Mutating a nanobody against a mannose-6-phosphate isomerase domain protein

The target is the mannose-6-phosphate isomerase type II C-terminal domain-containing protein from the Parcubacteria group.

Target sequence: MEHEIKKETRPWGEFVQYVFNEKCTVKIITVKKGEELSLQSHENRDELWVAIDNDLKVELDGREIFPKREDIVFIPRKSKHRLSAPNKKGRILEVSFGDFDEKDEIRYEDKYGRK

Starting nanobody, numbered sequentially along the chain: QVQLQESGGGLVQAGGSLTLSCAVSGLTISFVDMGWFRQAPGKEREFVAAIIGIGGSTYYTDSVKGRFTISRDNAKNTVFLQMNSLKPEDTAVYYCAALLLSSREPSTDPNEYNYWGQGTQVTVSS

Folding the sequences together gives this model.
């Protein structure tokens, strides 16, 4: 199975193709200023995060990453990750490859104490 | 677990060629930036080449342009560095690296890369 992120130029502009004819679940996640998601991992899926806004913070396997608008961050399965918006409200487009299963989530830290 | 495993290094005469391979497991190479770095004894690790996730563009340090070609085989999840017209100054340990943040241009800073292979020795004799 061959995957690639395709970028093509046309007379009217350009496009970036993140997924081609593959099963996936796509969401936009909005994080309020000063808020964060749970630190978590997924055993059986990879994800691709496309930054819609600047000023987001991504924790990934103990590293801090600060993507700019339109940058992408690949989230491998089993990797610990967390999205936060320390300075202002921000959005990410999340592509989850394959079948999405909420039971495949392992939470390590949760600011809001959810179970 | 993400693992990067280099192969293809060795001893070669000046003017010769080698192909390095980097087999990757635990991530999909077409979604990330893949890079080659090298380190000669007593020197800092330096950028050689990268192929970026967004659009698949390739980048090279000036000293290898026209001699080295980075490529990838997405089906085998493997990255290659074809090295032609080798010179003694190309002698180094070559490292494959993955950067999970992909932008329009690659990082040449080794500290930004998330995962590294163990390295493969390339020795170019006069």
């Amino acid at each position: 199975m061959e995957h690639e992120i395709k970028k093509e130029t046309r007379p009217w502009g350009e496009f970036v193709q993140y997924v081609f004819n593959e099963k996936c679940t796509v969401k936009i996640i909005t994080v309020k200023k000063g808020e964060e998601l749970s630190l978590q991992s997924h055993e059986n899926r990879d994800e691709l995060w496309v930054a819609i806004d600047n000023d987001l913070k991504v924790e990934l396997d103990g590293r801090e990453i600060f993507p700019k608008r339109e940058d992408i961050v690949f989230i491998p399965r089993k990797s610990k990750h967390r999205l936060s918006a320390p300075n202002k409200k921000g959005r990410i487009l999340e592509v989850s490859f394959g079948d999405f299963d909420e039971k495949d989530e392992i939470r390590y830290e949760d600011k809001y104490g959810r179970k | 677990q993400v693992q990067l495993q280099e192969s293809g290094g060795g001893l070669v005469q000046a003017g010769g060629s080698l192909t390095l391979s980097c087999a990757v497991s635990g991530l999909t190479i077409s979604f990330v930036d893949m890079g080659w770095f090298r380190q000669a004894p007593g020197k800092e690790r330096e950028f050689v080449a990268a192929i970026i996730g967004i659009g698949g563009s390739t980048y090279y340090t000036d000293s290898v342009k026209g001699r080295f070609t980075i490529s990838r085989d997405n089906a085998k999840n493997t990255v290659f560095l074809q090295m032609n017209s080798l010179k003694p100054e190309d002698t180094a340990v070559y490292y494959c690296a993955a950067l999970l943040l992909s932008s329009r241009e690659p990082s040449t800073d080794p500290n930004e890369y998330n995962y590294w292979g163990q390295g493969t020795q390339v020795t170019v004799s006069s």

Every structure here, and every gain, loss or lack of change in binding, is computed rather than measured.

Trial 1 is G53→P in the nanobody's CDR2, where the glycine only grazes target I5. The mutant is predicted to bind better and becomes the template, the design that subsequent mutations build on. Proline itself still only grazes I5, but its neighbor I54 gains contact with target K7 and V16, while nanobody S102 stops packing against target I72. Replacing a flexible glycine with proline probably steadies the loop in a shape that presents I54 well.

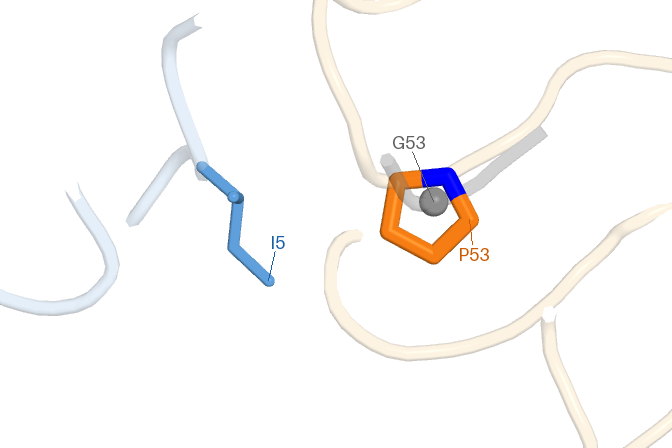
G53→P beside target I5, with the old side chain in gray, the new one in orange and target residues in blue. These views use one predicted model apiece and draw its polar contacts as dashes; the text goes by what most predictions agree on, which may be fewer bonds.

Trial 2 is T28→S + S30→A + V32→R, all in CDR1. In the template, T28 and V32 lie against target F74, and S30 hydrogen bonds to the backbone of target H3. Predicted affinity falls sharply, so the template stays. S28 has no lasting contact, A30 lacks the hydroxyl for the hydrogen bond, and R32 merely brushes target F74 and P76. Nanobody L27 also loses F74, and F31 loses target I5 and F97. A few contacts gained by CDR3 apparently cannot make up for loosening CDR1 from this hydrophobic patch, though no single mutation can be blamed.

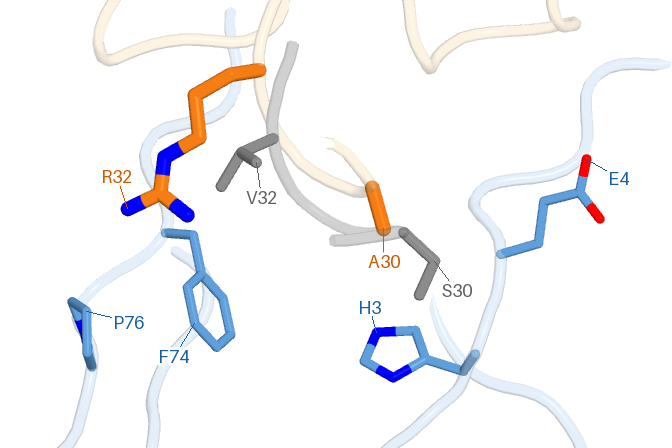
S30→A and V32→R with target H3, E4, F74 and P76.

Trial 3 is N111→G in CDR3, at a residue whose backbone hydrogen bonds to target R63. Predicted affinity is about the same, and the mutation is not kept. Glycine makes the same backbone bond, which suggests that the asparagine side chain adds little.

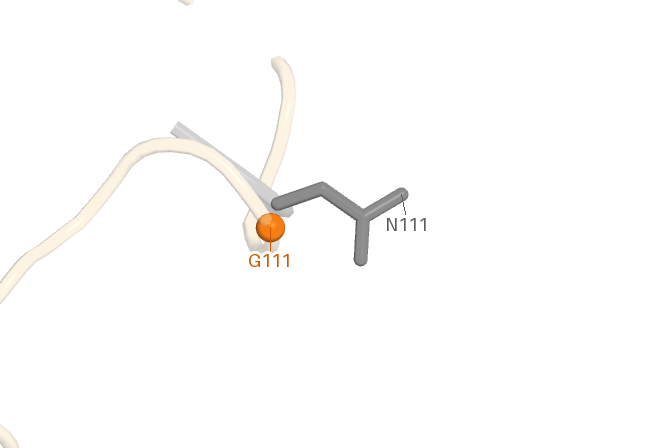
N111→G, with no target residue near enough to be drawn.

Trial 4 moves one position along with E112→D. This glutamate also meets target R63 through its backbone. The mutant is predicted to bind about as well as the template, which is retained. Aspartate preserves both the bond and the negative charge, so the shorter side chain seems to be of little consequence.

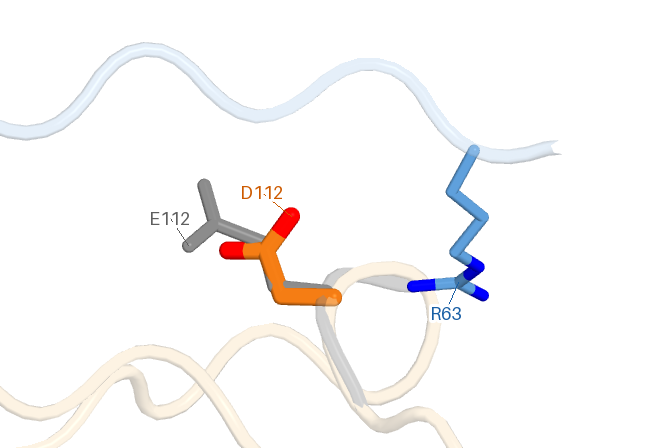
E112→D next to target R63.

Trial 5 combines L27→D + F31→R in CDR1 with L101→S in CDR3. L27 rests on target F74, F31 nestles among target H3, I5, L48, F74 and F97, and L101 contacts target I65, P67 and D71. This is a much poorer predicted binder and is dropped. D27 makes no stable contact. R31 keeps H3 and F74 and bonds to the H3 backbone, but loses I5, L48 and F97. S101 keeps P67 and hydrogen bonds to D71, but loses I65. Nanobody S30, V32 and I54 lose contacts too. The new polar bonds are probably a poor trade for buried hydrophobic surface, although the cost cannot be divided among the mutations.

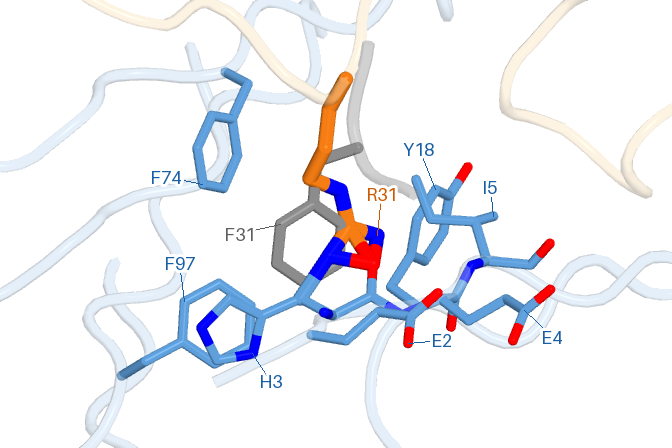
F31→R with target residues including H3, I5, F74 and F97.

Trial 6 is F31→T + S102→F + Y115→H. F31 occupies the largely hydrophobic site just described, S102 in CDR3 pairs backbone to backbone with target I72, and Y115, also in CDR3, hydrogen bonds to target D61. The mutant is predicted to bind far worse, leaving the template in place. Its modelled position on the target is too uncertain for new contacts to be read. Threonine might underfill the site at 31, and phenylalanine might crowd the backbone pairing at 102, but both ideas are guesses.

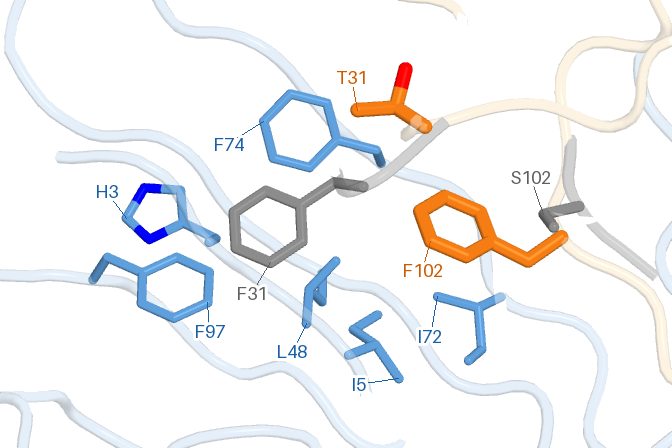
F31→T and S102→F with target H3, I5, L48, I72, F74 and F97.

Trial 7 is T28→P, changing a CDR1 threonine that leans on target F74. Predicted affinity rises, and this becomes the template, now with prolines at 28 and 53. P28 keeps the F74 contact, and nanobody P53 and S102 both settle against target I72. The bond from nanobody Y115 to target D61 disappears, so it seems dispensable. Proline offers the aromatic ring of F74 a nonpolar surface and may also stiffen CDR1 in a suitable shape.

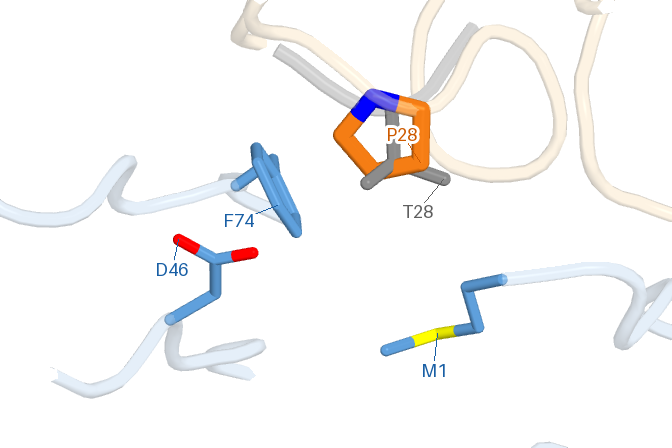
T28→P with target M1, D46 and F74.

Trial 8 is S102→N. The CDR3 serine both lies against target I72 and shares a backbone hydrogen bond with it. Predicted affinity falls a long way, and serine stays. Asparagine keeps the backbone bond, but neither it nor nanobody P53 packs against I72. This looks like a tight spot where a larger side chain disturbs the fit, which would also be consistent with the phenylalanine in trial 6.

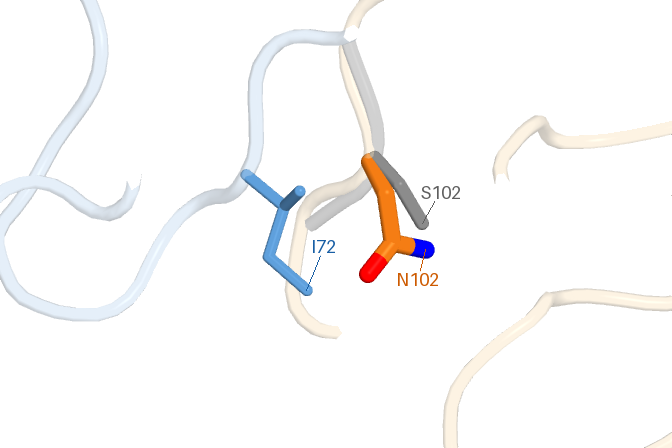
S102→N beside target I72.

Trial 9 is D109→N, at a CDR3 position with no persistent contact with the target. Predicted binding is essentially unchanged, and the template is too. Asparagine makes no lasting contact either, so the charge here probably matters little to the interface.

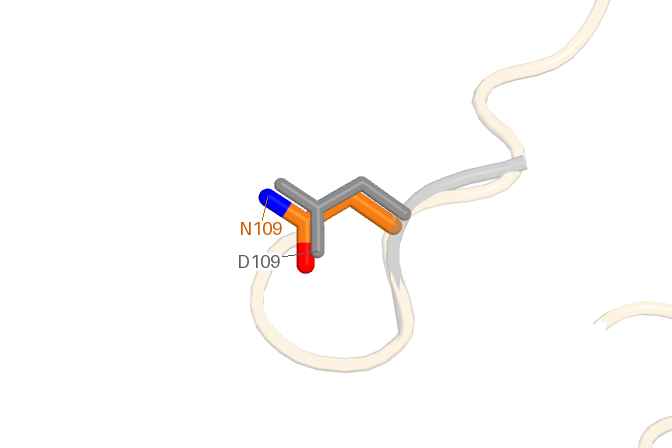
D109→N, with no target residue within drawing range.

Trial 10 returns to CDR2 with P53→R, replacing the proline that now sits against target I72. The result is a far poorer predicted binder, so proline remains. Arginine reaches target I5 as well as I72 and hydrogen bonds to the I72 backbone. Meanwhile, nanobody L27 loses target F74, and S102 loses its packing against I72. The long, charged side chain may displace its neighbors while giving up proline's restraint on the loop. Extra contacts at the mutated residue need not help the interface as a whole.

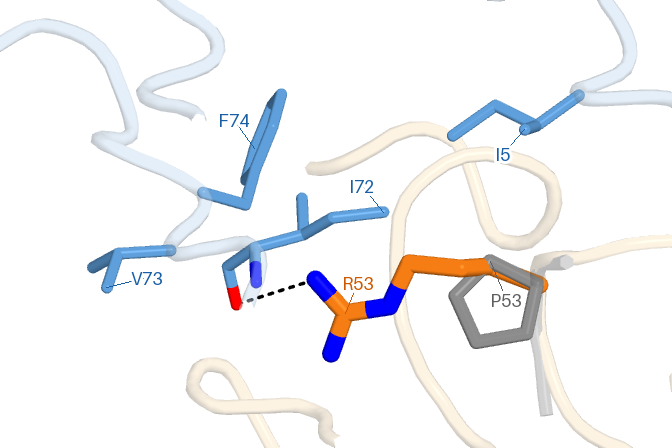
P53→R with target I5, I72, V73 and F74.

Trial 11 is S103→K in CDR3, where the serine hydrogen bonds to target D71. Predicted affinity holds roughly level, and the mutation is not adopted. Lysine lies along D71 and forms a salt bridge with it. One favorable polar interaction replaces another, and the cost of ordering and partly desolvating a lysine may cancel any gain.

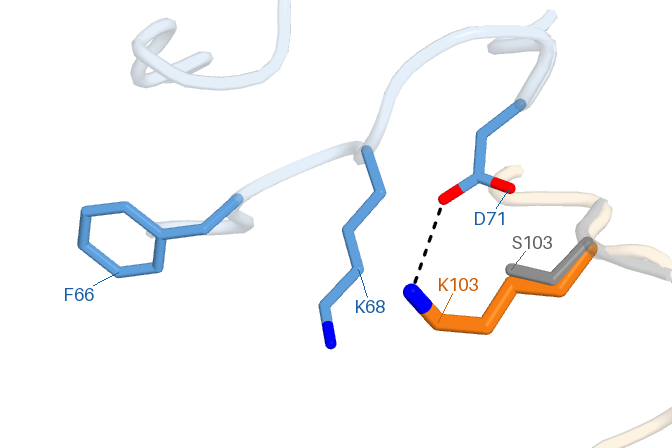
S103→K with target F66, K68 and D71.

Trial 12 makes S103→D + R104→I + Y113→L, all in CDR3. S103 has its bond to target D71, R104 only skims D71 in this template, and the backbone of Y113 bonds to target R63. The combination is predicted to bind much worse and is discarded. D103 puts a negative charge close to D71, I104 finds no regular partner, and L113 keeps the backbone bond. Repulsion is a plausible contributor, since serine and lysine are both tolerated at 103, but losing the arginine or the tyrosine could matter as well.

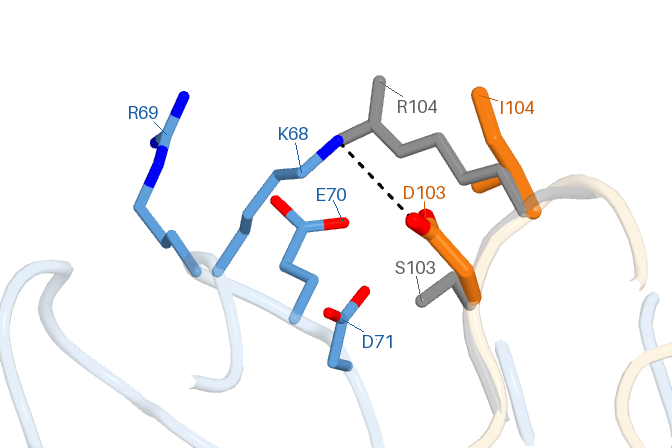
S103→D and R104→I with target K68, R69, E70 and D71.

Trial 13 repeats E112→D, this time on the template with both prolines, where the glutamate's backbone still bonds to target R63. There is no appreciable change in predicted affinity, and the template stands. Aspartate again keeps the bond, supporting the view that either acidic side chain serves here.

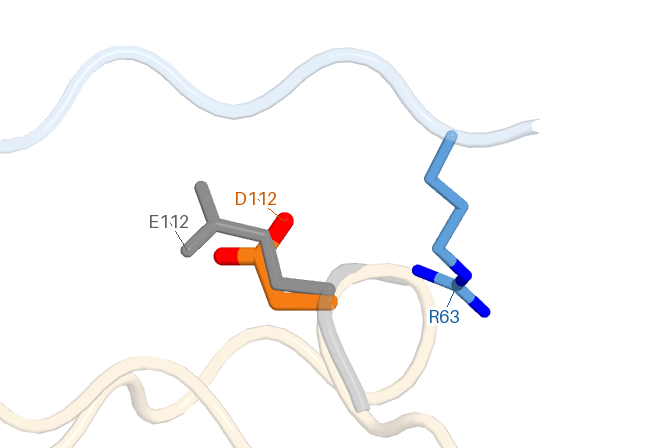
E112→D and target R63, with both prolines in the template.

Trial 14 is Y113→N alone, at the CDR3 tyrosine whose backbone bonds to target R63. Predicted affinity falls steeply, so tyrosine is retained. Asparagine keeps that bond and adds packing against R63, while nanobody S30 gains target E4 and Y115 regains its bond to target D61. These contacts do not explain the loss. The aromatic ring may support the fold of CDR3, which would also fit the leucine result in trial 12.

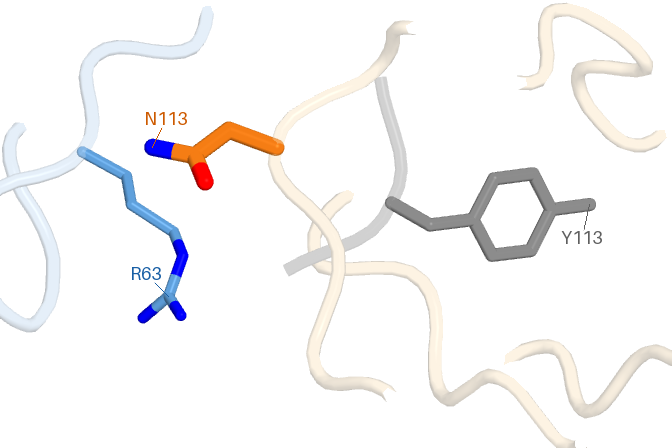
Y113→N near target R63, with the old nanobody overlaid on the new pose.

Trial 15 is F31→Y + D33→T + E112→D. In CDR1, F31 sits among target H3, I5, L48, F74 and F97, while D33 has no consistent target contact. In CDR3, E112 has its backbone bond to target R63. This is a better predicted binder, and all three mutations enter the template. Y31 preserves the phenylalanine's contacts and adds a hydrogen bond to the backbone of target Y18. T33 stays clear of the target, and D112 keeps the R63 bond. Adding a polar anchor without sacrificing the ring is an appealing explanation, especially as E112→D is neutral alone. However, Y31 is never tested separately, and T33 could help indirectly.

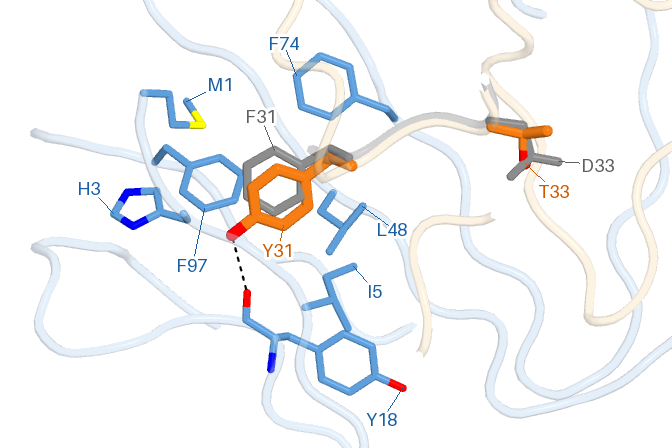
F31→Y and D33→T with target residues including H3, I5, Y18, L48, F74 and F97.

Trial 16 is I54→F in CDR2, where isoleucine touches target I5, K7, V16 and I72. The mutant is predicted to bind about equally well, and isoleucine is kept. Phenylalanine holds on to I72 alone. The lost contacts would suggest a penalty, so they do not account for the outcome, though a broad ring against I72 may compensate.

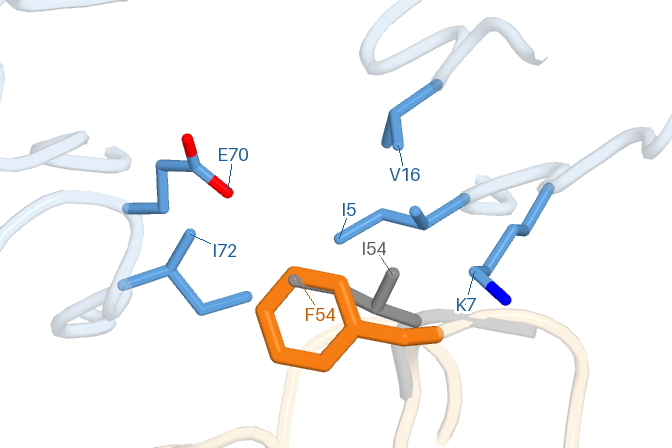
I54→F with target I5, K7, V16, E70 and I72.

The best design overall is the template from trial 15, carrying T28→P + F31→Y + D33→T + G53→P + E112→D. It is predicted to bind far better than the starting nanobody, and its interface is modelled with confidence.

Final sequence: QVQLQESGGGLVQAGGSLTLSCAVSGLPISYVTMGWFRQAPGKEREFVAAIIPIGGSTYYTDSVKGRFTISRDNAKNTVFLQMNSLKPEDTAVYYCAALLLSSREPSTDPNDYNYWGQGTQVTVSS

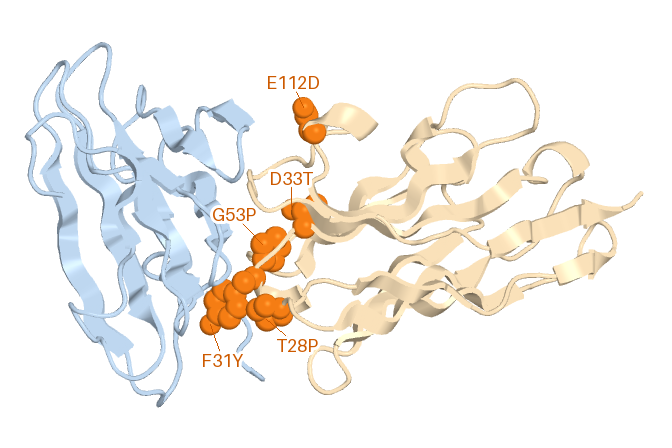
The final complex, with the target in pale blue, the nanobody in pale orange and the side chains that differ from the start as orange spheres.

Against this target, the predictions favor nonpolar cover over target F74 and I72. Nanobody L27, P28 and V32 gather around F74, and position 31 does best with an aromatic ring among target H3, I5, L48, F74 and F97. Tyrosine there also reaches the backbone of target Y18, while S30 bonds to that of H3. In CDR2, proline is preferred at 53, and either isoleucine or phenylalanine serves at 54, both next to target I72.

In CDR3, the favored design pairs the backbones of L100 and S102 with target F74 and I72, with L100 also covering target L60 and P76, and L101 covering I65 and P67. Position 102 appears to need a small side chain, and 103 accepts serine or lysine opposite target D71. R104 forms a salt bridge with target E70, although its value is not isolated. Nanobody residues 111 to 113 hold target R63 through their backbones. The substitutions tried at 111 and 112 are tolerated, as is the one at 109, but tyrosine is best kept at 113.

The predictions argue against arginine at 53 and asparagine at 102 or 113. Less firmly, because the evidence comes from combined mutations, they also disfavor charged or small polar replacements for the hydrophobic residues of CDR1 and L101, and an acidic side chain facing target D71.